The target is a MerR-family transcriptional regulator from Pseudomonadota, with the sequence: MKLLDISVFSELSGVSPSILRYYEEIGLIHSVARKELRLQFDTQVTTQHALISLGKMAGFSLEKIKGMLAKDGTPQ

The starting binder is an antibody Fv, with the sequence: VH: QVQLQESGPGLVAPSQSLSITCTVSGFSLTSYDVNWVRQPPGKGLEWLGMIFSDGDTDYNSALKSRLSISKDNSKSQVFLKMNSLHTDDTARYYCARDRPPYIDYWGQGTTLTVSS VL: DIVLTQSPASLSASVGETVTITCRASGNVFNFLAWYQQKQGKSPQLLVYYASNLADGVPSRFSGSGSGTQYSLKINSLQPDDFGSYYCQHVWSNPHTFGGGTKLEIK

The predicted pose of the binder on its target:
């Protein structure tokens, strides 16, 4: 029930849907459903995006950030 | 070969609506996103919006109230509709393939003139 | 909206010269920036993606660089085919804005 539509996620993050879809394609974030055609995320994705943003500000590659998120025990 | 070809009415009166068709070949609309971009005569490029492979859309927020992008995957066609035309909408209109997140192929463009 | 400011707006150069075009963003675009070439009367073509990667078939005399809010396109040893207009574009946020363009003319 606590789903975040990609359009709402884009508004909250200030990041275009194109980049959010790219992040999902390369495995940095994960959608959990679709409502009609639009990707839906668990609301915890905002925490994942904040961590991605910090890593990019620190100068890390997206591949390194992806590895760091997996190590943090966020995945099951 | 990847190709995109735009076709539209050429000349339209102010306050009317625009409909442009982009016909694609060499790729599937279920695998790639398509952008719309315009260029007024002698001026730069303006992104209008896009339709994703799954059918979702994203529009330039400044134009969103007047734009609609749709597609027919089986016909390999993408459609741009724009309402309430002004003379400032005179431009060359392009459709362009996106391999997220970057445009990699452009159509030839079609010219729209809005004049009374 | 993130505004991209290109400079110079135009320049004249001779074949064999090296030129640099800059693109300054009003906010960080995190290397989600591309460069396009548009020859007179033709459609744009992709030159550089993700700030520094050359698109397939683009000669190695083109190079892109930069990060954050400052990006550049460099053309070494200009050829006759390189004259035209150049645009940067970001895709980080809505709208996906283009720079104002740089017209490169033969001297």
């Amino acid at each position: 029930m606590k789903l975040l539509d990609i359009s709402v996620f884009s508004e909250l993050s200030g990041v275009s849907p194109s980049i959010l879809r790219y992040y999902e394609e390369i495995g940095l974030i994960h959608s959990v459903a679709r409502k009609e055609l639009r990707l839906q995320f668990d609301t915890q994705v905002t925490t994942q995006h904040a961590l991605i943003s910090l890593g990019k500000m620190a100068g890390f590659s997206l591949e390194k950030i992806k590895g760091m998120l997996a190590k943090d025990g966020t995945p099951q | 070969q990847v190709q995109l070809q735009e076709s539209g009415p050429g000349l339209v009166a102010p306050s009317q609506s625009l409909s442009i068709t982009c016909t694609v070949s060499g790729f599937s609309l279920t695998s790639y996103d398509v952008n719309w971009v315009r260029q007024p005569p002698g001026k730069g490029l303006e992104w209008l919006g896009m339709i994703f492979s799954d059918g979702d859309t994203d529009y330039n927020s400044a134009l969103k109230s007047r734009l609609s992008i749709s597609k027919d995957n089986s016909k390999s066609q993408v459609f741009l509709k724009m309402n309430s035309l002004h003379t400032d909408d005179t431009a060359r209109y392009y459709c362009a393939r996106d391999r997220p997140p970057y445009i990699d192929y452009w159509g030839q463009g079609t010219t729209l003139t809005v004049s009374s | 909206d993130i505004v991209l400011t290109q400079s110079p707006a135009s320049l004249s150069a001779s074949v064999g010269e090296t030129v640099t075009i800059t693109c300054r963003a009003s906010g960080n675009v995190f290397n989600f920036l591309a460069w396009y070439q548009q020859k007179q009367g033709k459609s744009p073509q992709l030159l550089v993606y993700y700030a520094s990667n050359l698109a397939d078939g683009v000669p190695s005399r083109f190079s892109g660089s930069g990060s954050g809010t400052q990006y550049s396109l460099k053309i070494n040893s200009l050829q006759p085919d390189d004259f035209g207009s150049y645009y940067c574009q970001h895709v980080w946020s809505n709208p996906h804005t283009f720079g104002g363009g740089t017209k490169l003319e033969i001297k």

The site centres on target residues Val15 to Tyr22, where a loop runs into a helix, with target Arg34, Arg38 and Lys56 around it. Heavy Phe52, heavy Pro101, light Phe32 and light Trp92 cover this central stretch. Heavy Asp54 and Asp56 form salt bridges with target Arg21, and the backbone of light 91 and 92 hydrogen-bonds to target Ser16.

Binder residues are marked heavy or light and are numbered sequentially along each chain. All structures and binding outcomes here are computed predictions, and none comes from an experiment.

The first variant combines heavy Ser53Glu, Pro100Arg and Pro101Leu. It ranks better than the start and becomes the working design. In CDR-H3, Pro100 only grazes target Tyr22 and Glu25, whereas Arg100 forms a salt bridge with that glutamate. Heavy Leu101 keeps proline's contacts with target Ile19 and Tyr22 and adds Ser18, while heavy Glu53 just reaches target Arg21. The new charge pair is a plausible source of the gain, though no substitution is tested alone.

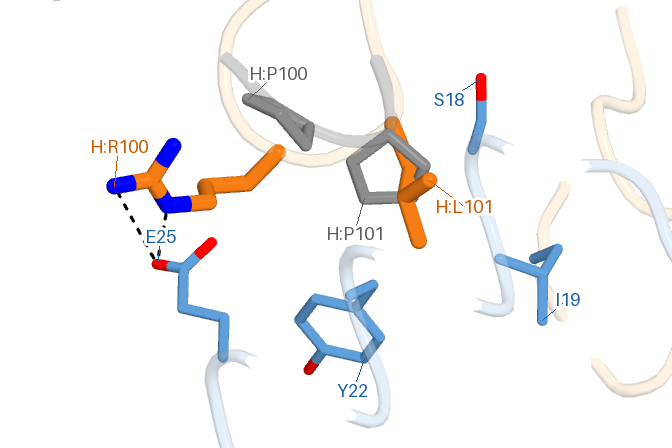
Heavy Pro100Arg and Pro101Leu, with old side chains in gray, new ones in orange, and target Ser18, Ile19, Tyr22 and Glu25 in blue. Each close-up shows one of several predicted models, with close polar atoms joined by dashes; only those that persist from model to model count as bonds in the text.

Heavy Phe52Tyr and Asp54Tyr with light Val91Pro are predicted to be beneficial, and all three are carried forward. In CDR-H2, position 54 trades salt bridges to target Arg21 and Arg34 for packing against target Ile6, Arg21, Leu37 and Arg38. An aromatic ring suits such a patch of aliphatic groups and flat arginine ends. Heavy Tyr52 retains only target Pro17, and light Pro91 adds contact with target Ile19. Target Arg21 also loses heavy Asp56 but gains heavy Asp33, so its charge still has a partner.

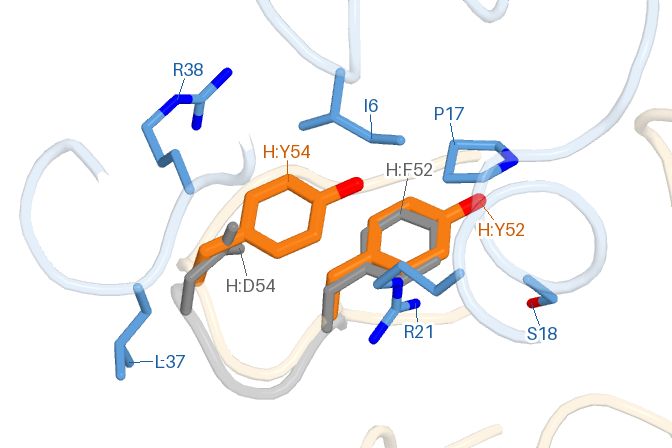
Heavy Asp54Tyr and Phe52Tyr near target Ile6, Pro17, Arg21, Leu37 and Arg38, with the old binder laid onto the new pose.

With light Phe30Trp and Pro91Glu, predicted affinity is higher, and this variant becomes the working design. Like phenylalanine, Trp30 in CDR-L1 lies against target Lys56 and Met57, although a backbone hydrogen bond to the lysine disappears. Light Glu91 keeps the backbone bond to target Ser16 but leaves Ile19. The larger indole may bury more surface, but the contacts do not clearly explain the gain.

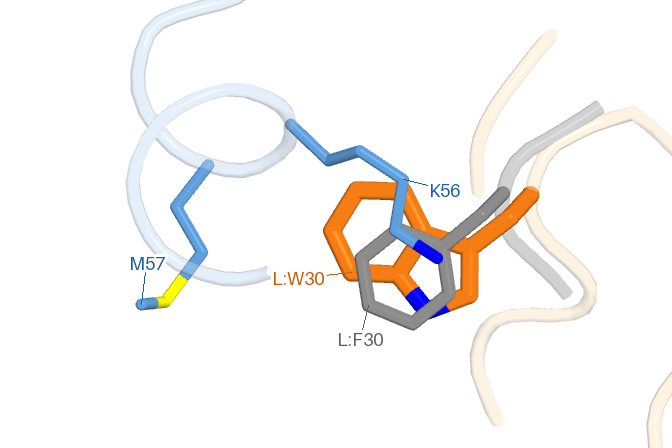
Light Phe30Trp beside target Lys56 and Met57.

Heavy Tyr54Asp and Leu101Pro with light Trp30Phe restore three starting residues. The variant ranks far worse and is dropped. Heavy Asp54 recovers its salt bridges but no longer packs against target Ile6 or Arg38, and heavy Asp33 and Glu53 lose their bridges to target Arg21. This suggests that ring packing serves the patch better than another acid, though the other reversions may contribute.

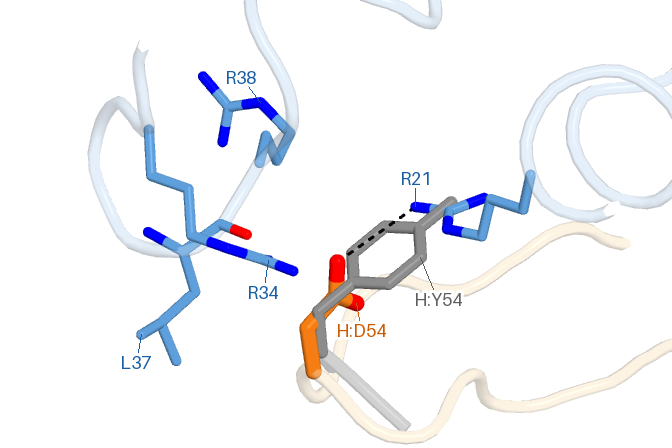
Heavy Tyr54Asp among target Arg21, Arg34, Leu37 and Arg38, with the old binder laid onto the new pose.

Light Glu91Met and Ser93Gly, both in CDR-L3, are predicted to destabilize the complex greatly and are not kept. Light 91 loses its backbone hydrogen bond to target Ser16, and light Trp92 loses its backbone-to-backbone bond with the same residue. Valine, proline and glutamate at 91 all support the first bond, so loop shape probably matters more than a particular side chain. Either methionine or the flexible glycine could disturb that shape.

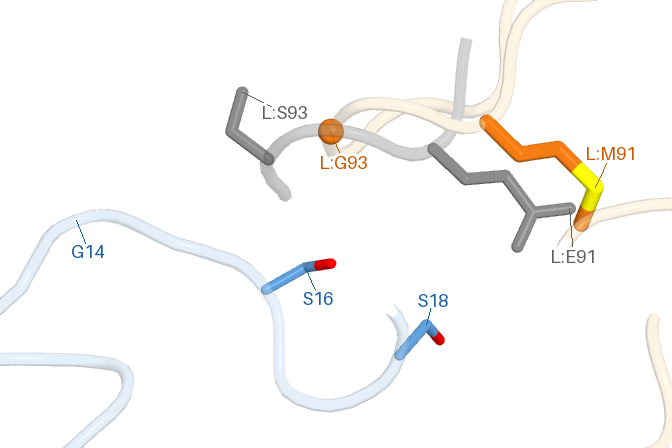
Light Glu91Met and Ser93Gly near target Gly14, Ser16 and Ser18.

The variant with heavy Glu53Trp and Asp58Trp is far inferior by the score, so the working design stands. Heavy Trp53 reaches target Ile6, Pro17 and Arg21 and hydrogen-bonds to the backbone of target Leu37, while heavy Trp58 finds no stable partner. Target Arg21, however, loses its salt bridges to heavy 33 and 53, and heavy Tyr54 comes away from target Ile6 and Arg21. The new ring seems to compete with the tyrosine while removing a useful charge.

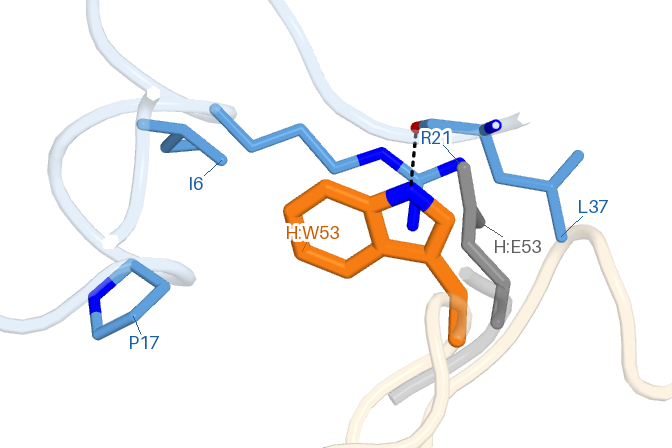
Heavy Glu53Trp with target Ile6, Pro17, Arg21 and Leu37.

Heavy Thr30Val and Tyr54Asn give much lower predicted affinity and are set aside. Valine loses threonine's contact with target Leu37. Asparagine still meets target Leu37 and Arg38 but not Ile6 or Arg21, consistent with a need for a large side chain to span this patch.

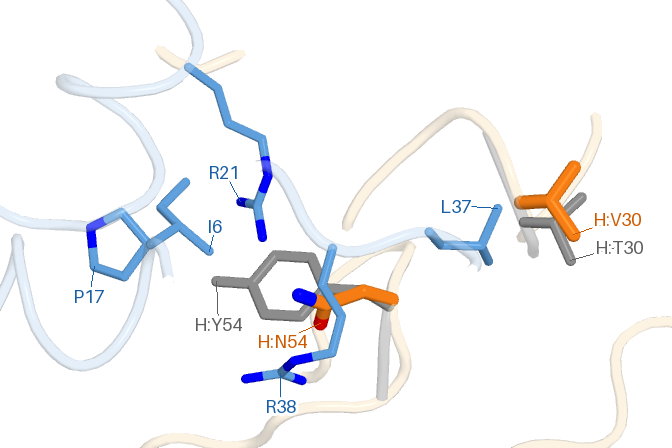
Heavy Tyr54Asn and Thr30Val near target Ile6, Arg21, Leu37 and Arg38.

Together, heavy Tyr54Asp, Arg100Met and Leu101Phe are predicted to be strongly deleterious and are discarded. Heavy Met100 touches target Glu25 but cannot pair with its charge, and heavy Asp54 gives up target Ile6 and Arg21. Heavy Phe101 adds packing on target Ile19, apparently too little to compensate.

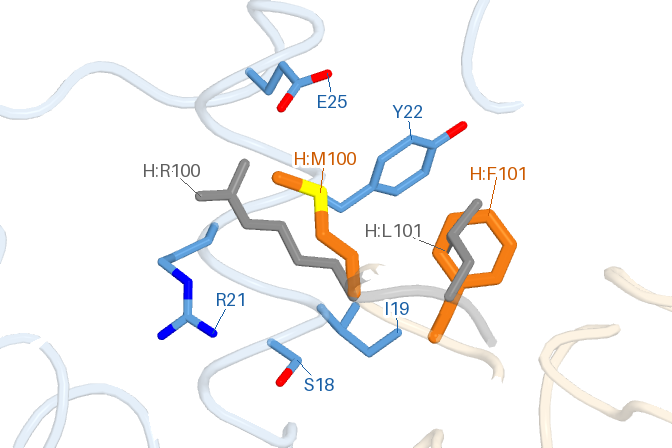
Heavy Arg100Met and Leu101Phe beside target Ser18, Ile19, Arg21, Tyr22 and Glu25.

A variant carrying heavy Tyr54Met, Asp56Leu and Arg100His ranks far below the working design, which is retained. It cannot be placed reliably on the target, so its contacts are unknown. The substitutions remove the tyrosine ring and the side chains that form salt bridges with target Arg38 and Glu25, any of which could matter.

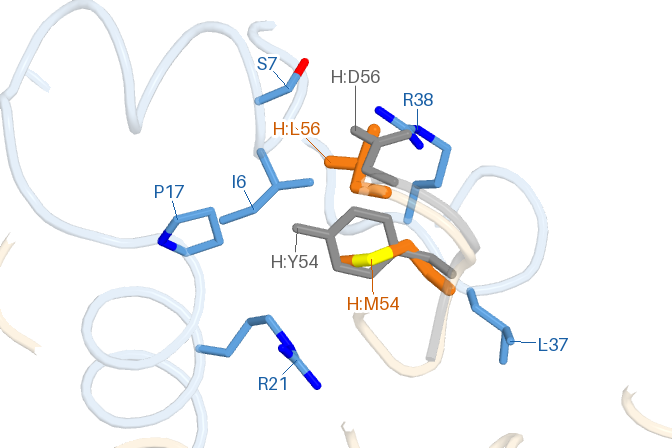
Heavy Tyr54Met and Asp56Leu near target Ile6, Arg21, Leu37 and Arg38, with the variant laid onto the earlier design's pose.

For heavy Leu101Tyr with light Phe32Leu, predicted affinity is much lower, and neither is kept. This model also has no dependable binding orientation. In the working design both positions rest on target Tyr22, and light Phe32 also covers target Ile19 and Tyr23. Moving the aromatic ring from one chain to the other may spoil the fit around this helix.

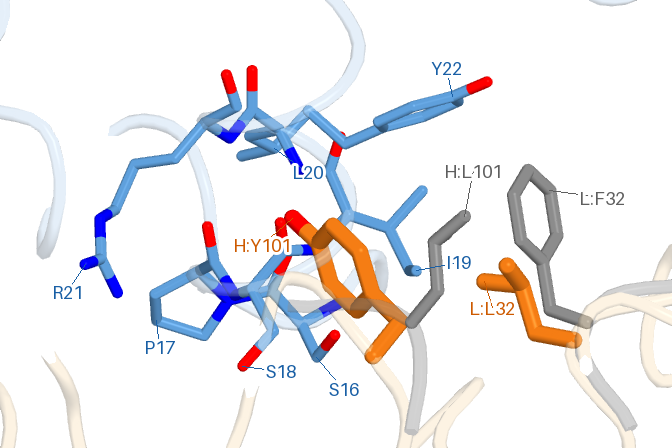
Heavy Leu101Tyr and light Phe32Leu along target Ser16 to Tyr22, with the variant laid onto the earlier design's pose.

Heavy Asp98Leu with light Phe32Tyr and Tyr50Arg ranks worse and is not adopted. Light Arg50 gains a hydrogen bond to target Tyr22, but light Tyr32 loses target Tyr23, and light Trp92 loses a backbone bond to target Ser16. Heavy 98 stays at the margin. The added polar groups may unsettle the light chain's seating by more than the new bond repays.

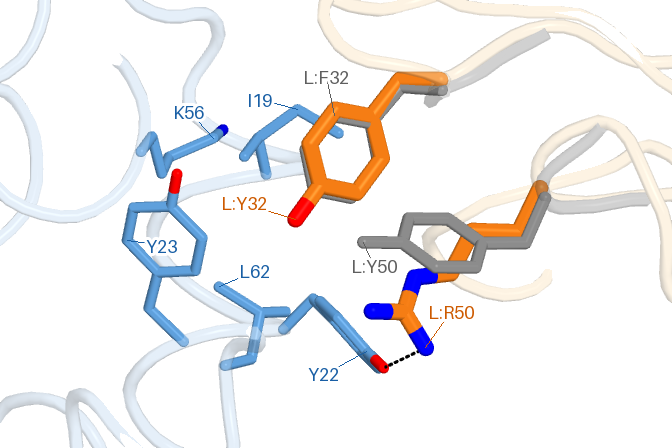
Light Phe32Tyr and Tyr50Arg with target Ile19, Tyr22, Tyr23, Lys56 and Leu62.

Heavy Tyr52Met and Asp56Glu are predicted to destabilize the complex, leaving the working design unchanged. Methionine still packs against target Pro17, and glutamate still pairs with target Arg38, so the contacts offer no explanation. One possibility is that these more flexible side chains cost more to hold in place.

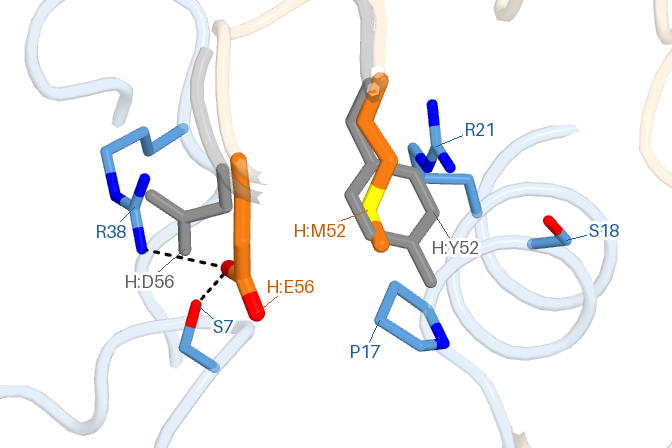
Heavy Tyr52Met and Asp56Glu near target Pro17, Arg21 and Arg38.

The combination of heavy Tyr52Arg, Asp56Asn and Arg100Asn is far inferior by the score and is dropped. No trustworthy pose emerges. Neutral asparagines cannot reproduce the salt bridges to target Arg38 and Glu25, and an arginine at heavy 52 might be repelled by target Arg21.

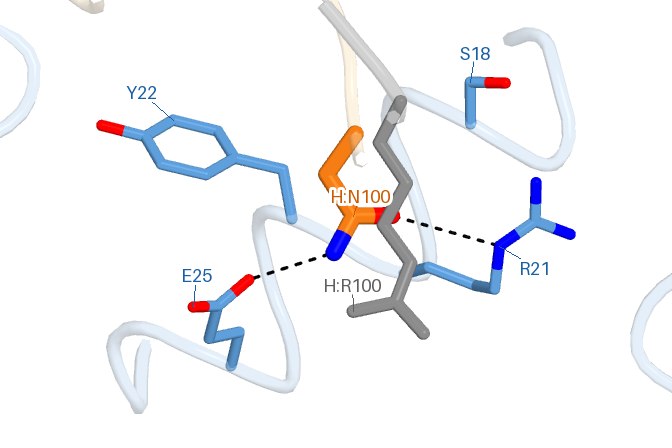
Heavy Arg100Asn with target Ser18, Arg21, Tyr22 and Glu25.

Heavy Asp56Gly and Leu101Ile with light Asn94Gln rank far worse and are not carried forward. Glycine removes the salt bridge to target Arg38, while the other two positions keep their contacts. Heavy Asp33 also loses its bridge to target Arg21, and light Trp92 a backbone bond to target Ser16, suggesting a disturbance that spreads beyond the substituted sites.

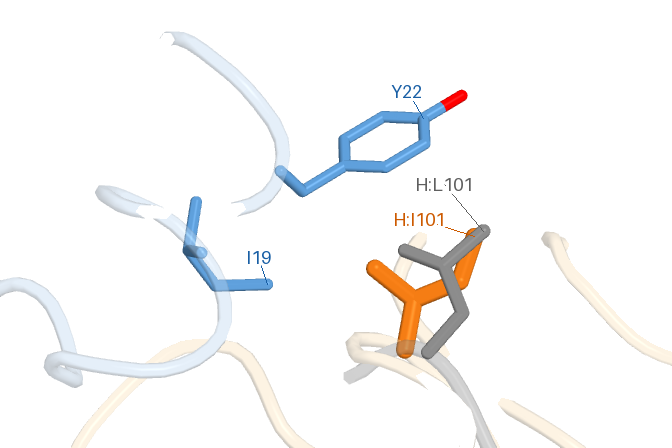
Heavy Leu101Ile beside target Ile19 and Tyr22.

Heavy Asp33Ser and Leu101Ile with light Phe32Ile are predicted to be highly deleterious, and the working design stays. Serine forfeits the salt bridge to target Arg21, and light Ile32 holds target Ile19 but neither Tyr22 nor Tyr23. Both losses are plausible causes. Heavy Ile101 still touches target Tyr22, yet it is shared with the preceding variant and cannot be assumed harmless.

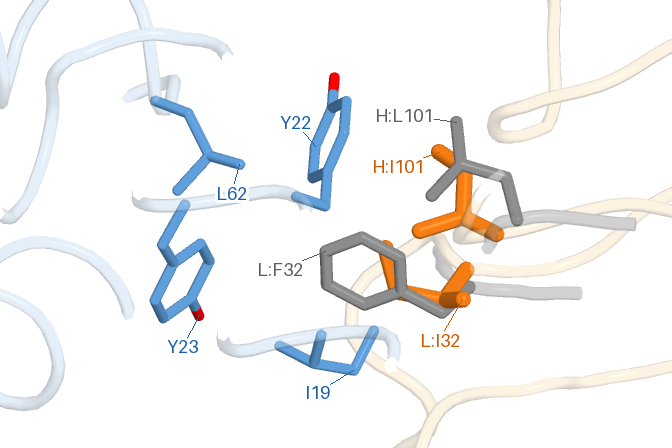
Light Phe32Ile and heavy Leu101Ile with target Ile19, Tyr22, Tyr23 and Leu62.

With heavy Asp33Tyr and light Trp30Tyr, predicted affinity is far lower, and the pair is rejected. The pose is too uncertain to assign contacts. A bulky neutral ring replaces an acidic partner of target Arg21, and a smaller ring replaces the indole against target Lys56 and Met57, so either could be responsible.

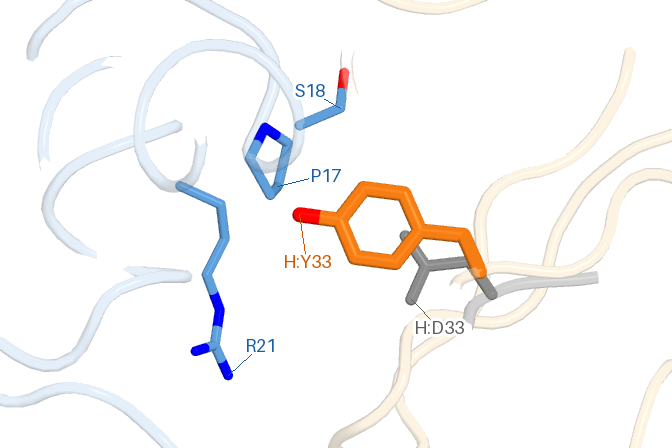
Heavy Asp33Tyr near target Pro17, Ser18 and Arg21.

The best design overall is the third variant, which ranks far better than the start and has a confidently predicted interface. It carries heavy Phe52Tyr, Ser53Glu, Asp54Tyr, Pro100Arg and Pro101Leu, with light Phe30Trp and Val91Glu.

Its sequence is: VH: QVQLQESGPGLVAPSQSLSITCTVSGFSLTSYDVNWVRQPPGKGLEWLGMIYEYGDTDYNSALKSRLSISKDNSKSQVFLKMNSLHTDDTARYYCARDRRLYIDYWGQGTTLTVSS VL: DIVLTQSPASLSASVGETVTITCRASGNVWNFLAWYQQKQGKSPQLLVYYASNLADGVPSRFSGSGSGTQYSLKINSLQPDDFGSYYCQHEWSNPHTFGGGTKLEIK

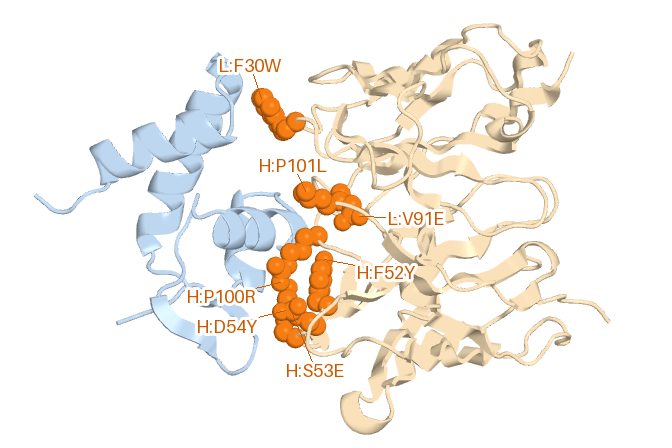
The whole final complex, with the target in pale blue, the binder in pale orange, and side chains that differ from the start as orange spheres.

Because the substitutions come in groups, preferences at single positions remain inferences. The predictions favor matched charges: acids at heavy 33 and 53 for target Arg21, aspartate at heavy 56 for target Arg38, and arginine at heavy 100 for target Glu25. They also favor aromatic packing, with heavy Tyr54 across target Ile6, Arg21, Leu37 and Arg38, heavy Tyr52 on target Pro17, and light Trp30 on target Lys56 and Met57. Light Phe32 and heavy Leu101 suit the helix face around target Tyr22, and light 91 and 92 need a backbone shape that bonds to target Ser16. The changes the predictions disfavor are neutralizing the paired charges, placing a small polar residue at heavy 54, crowding it with a neighbouring tryptophan, removing the ring at light 32, and loosening the hold of CDR-L3 on the target loop.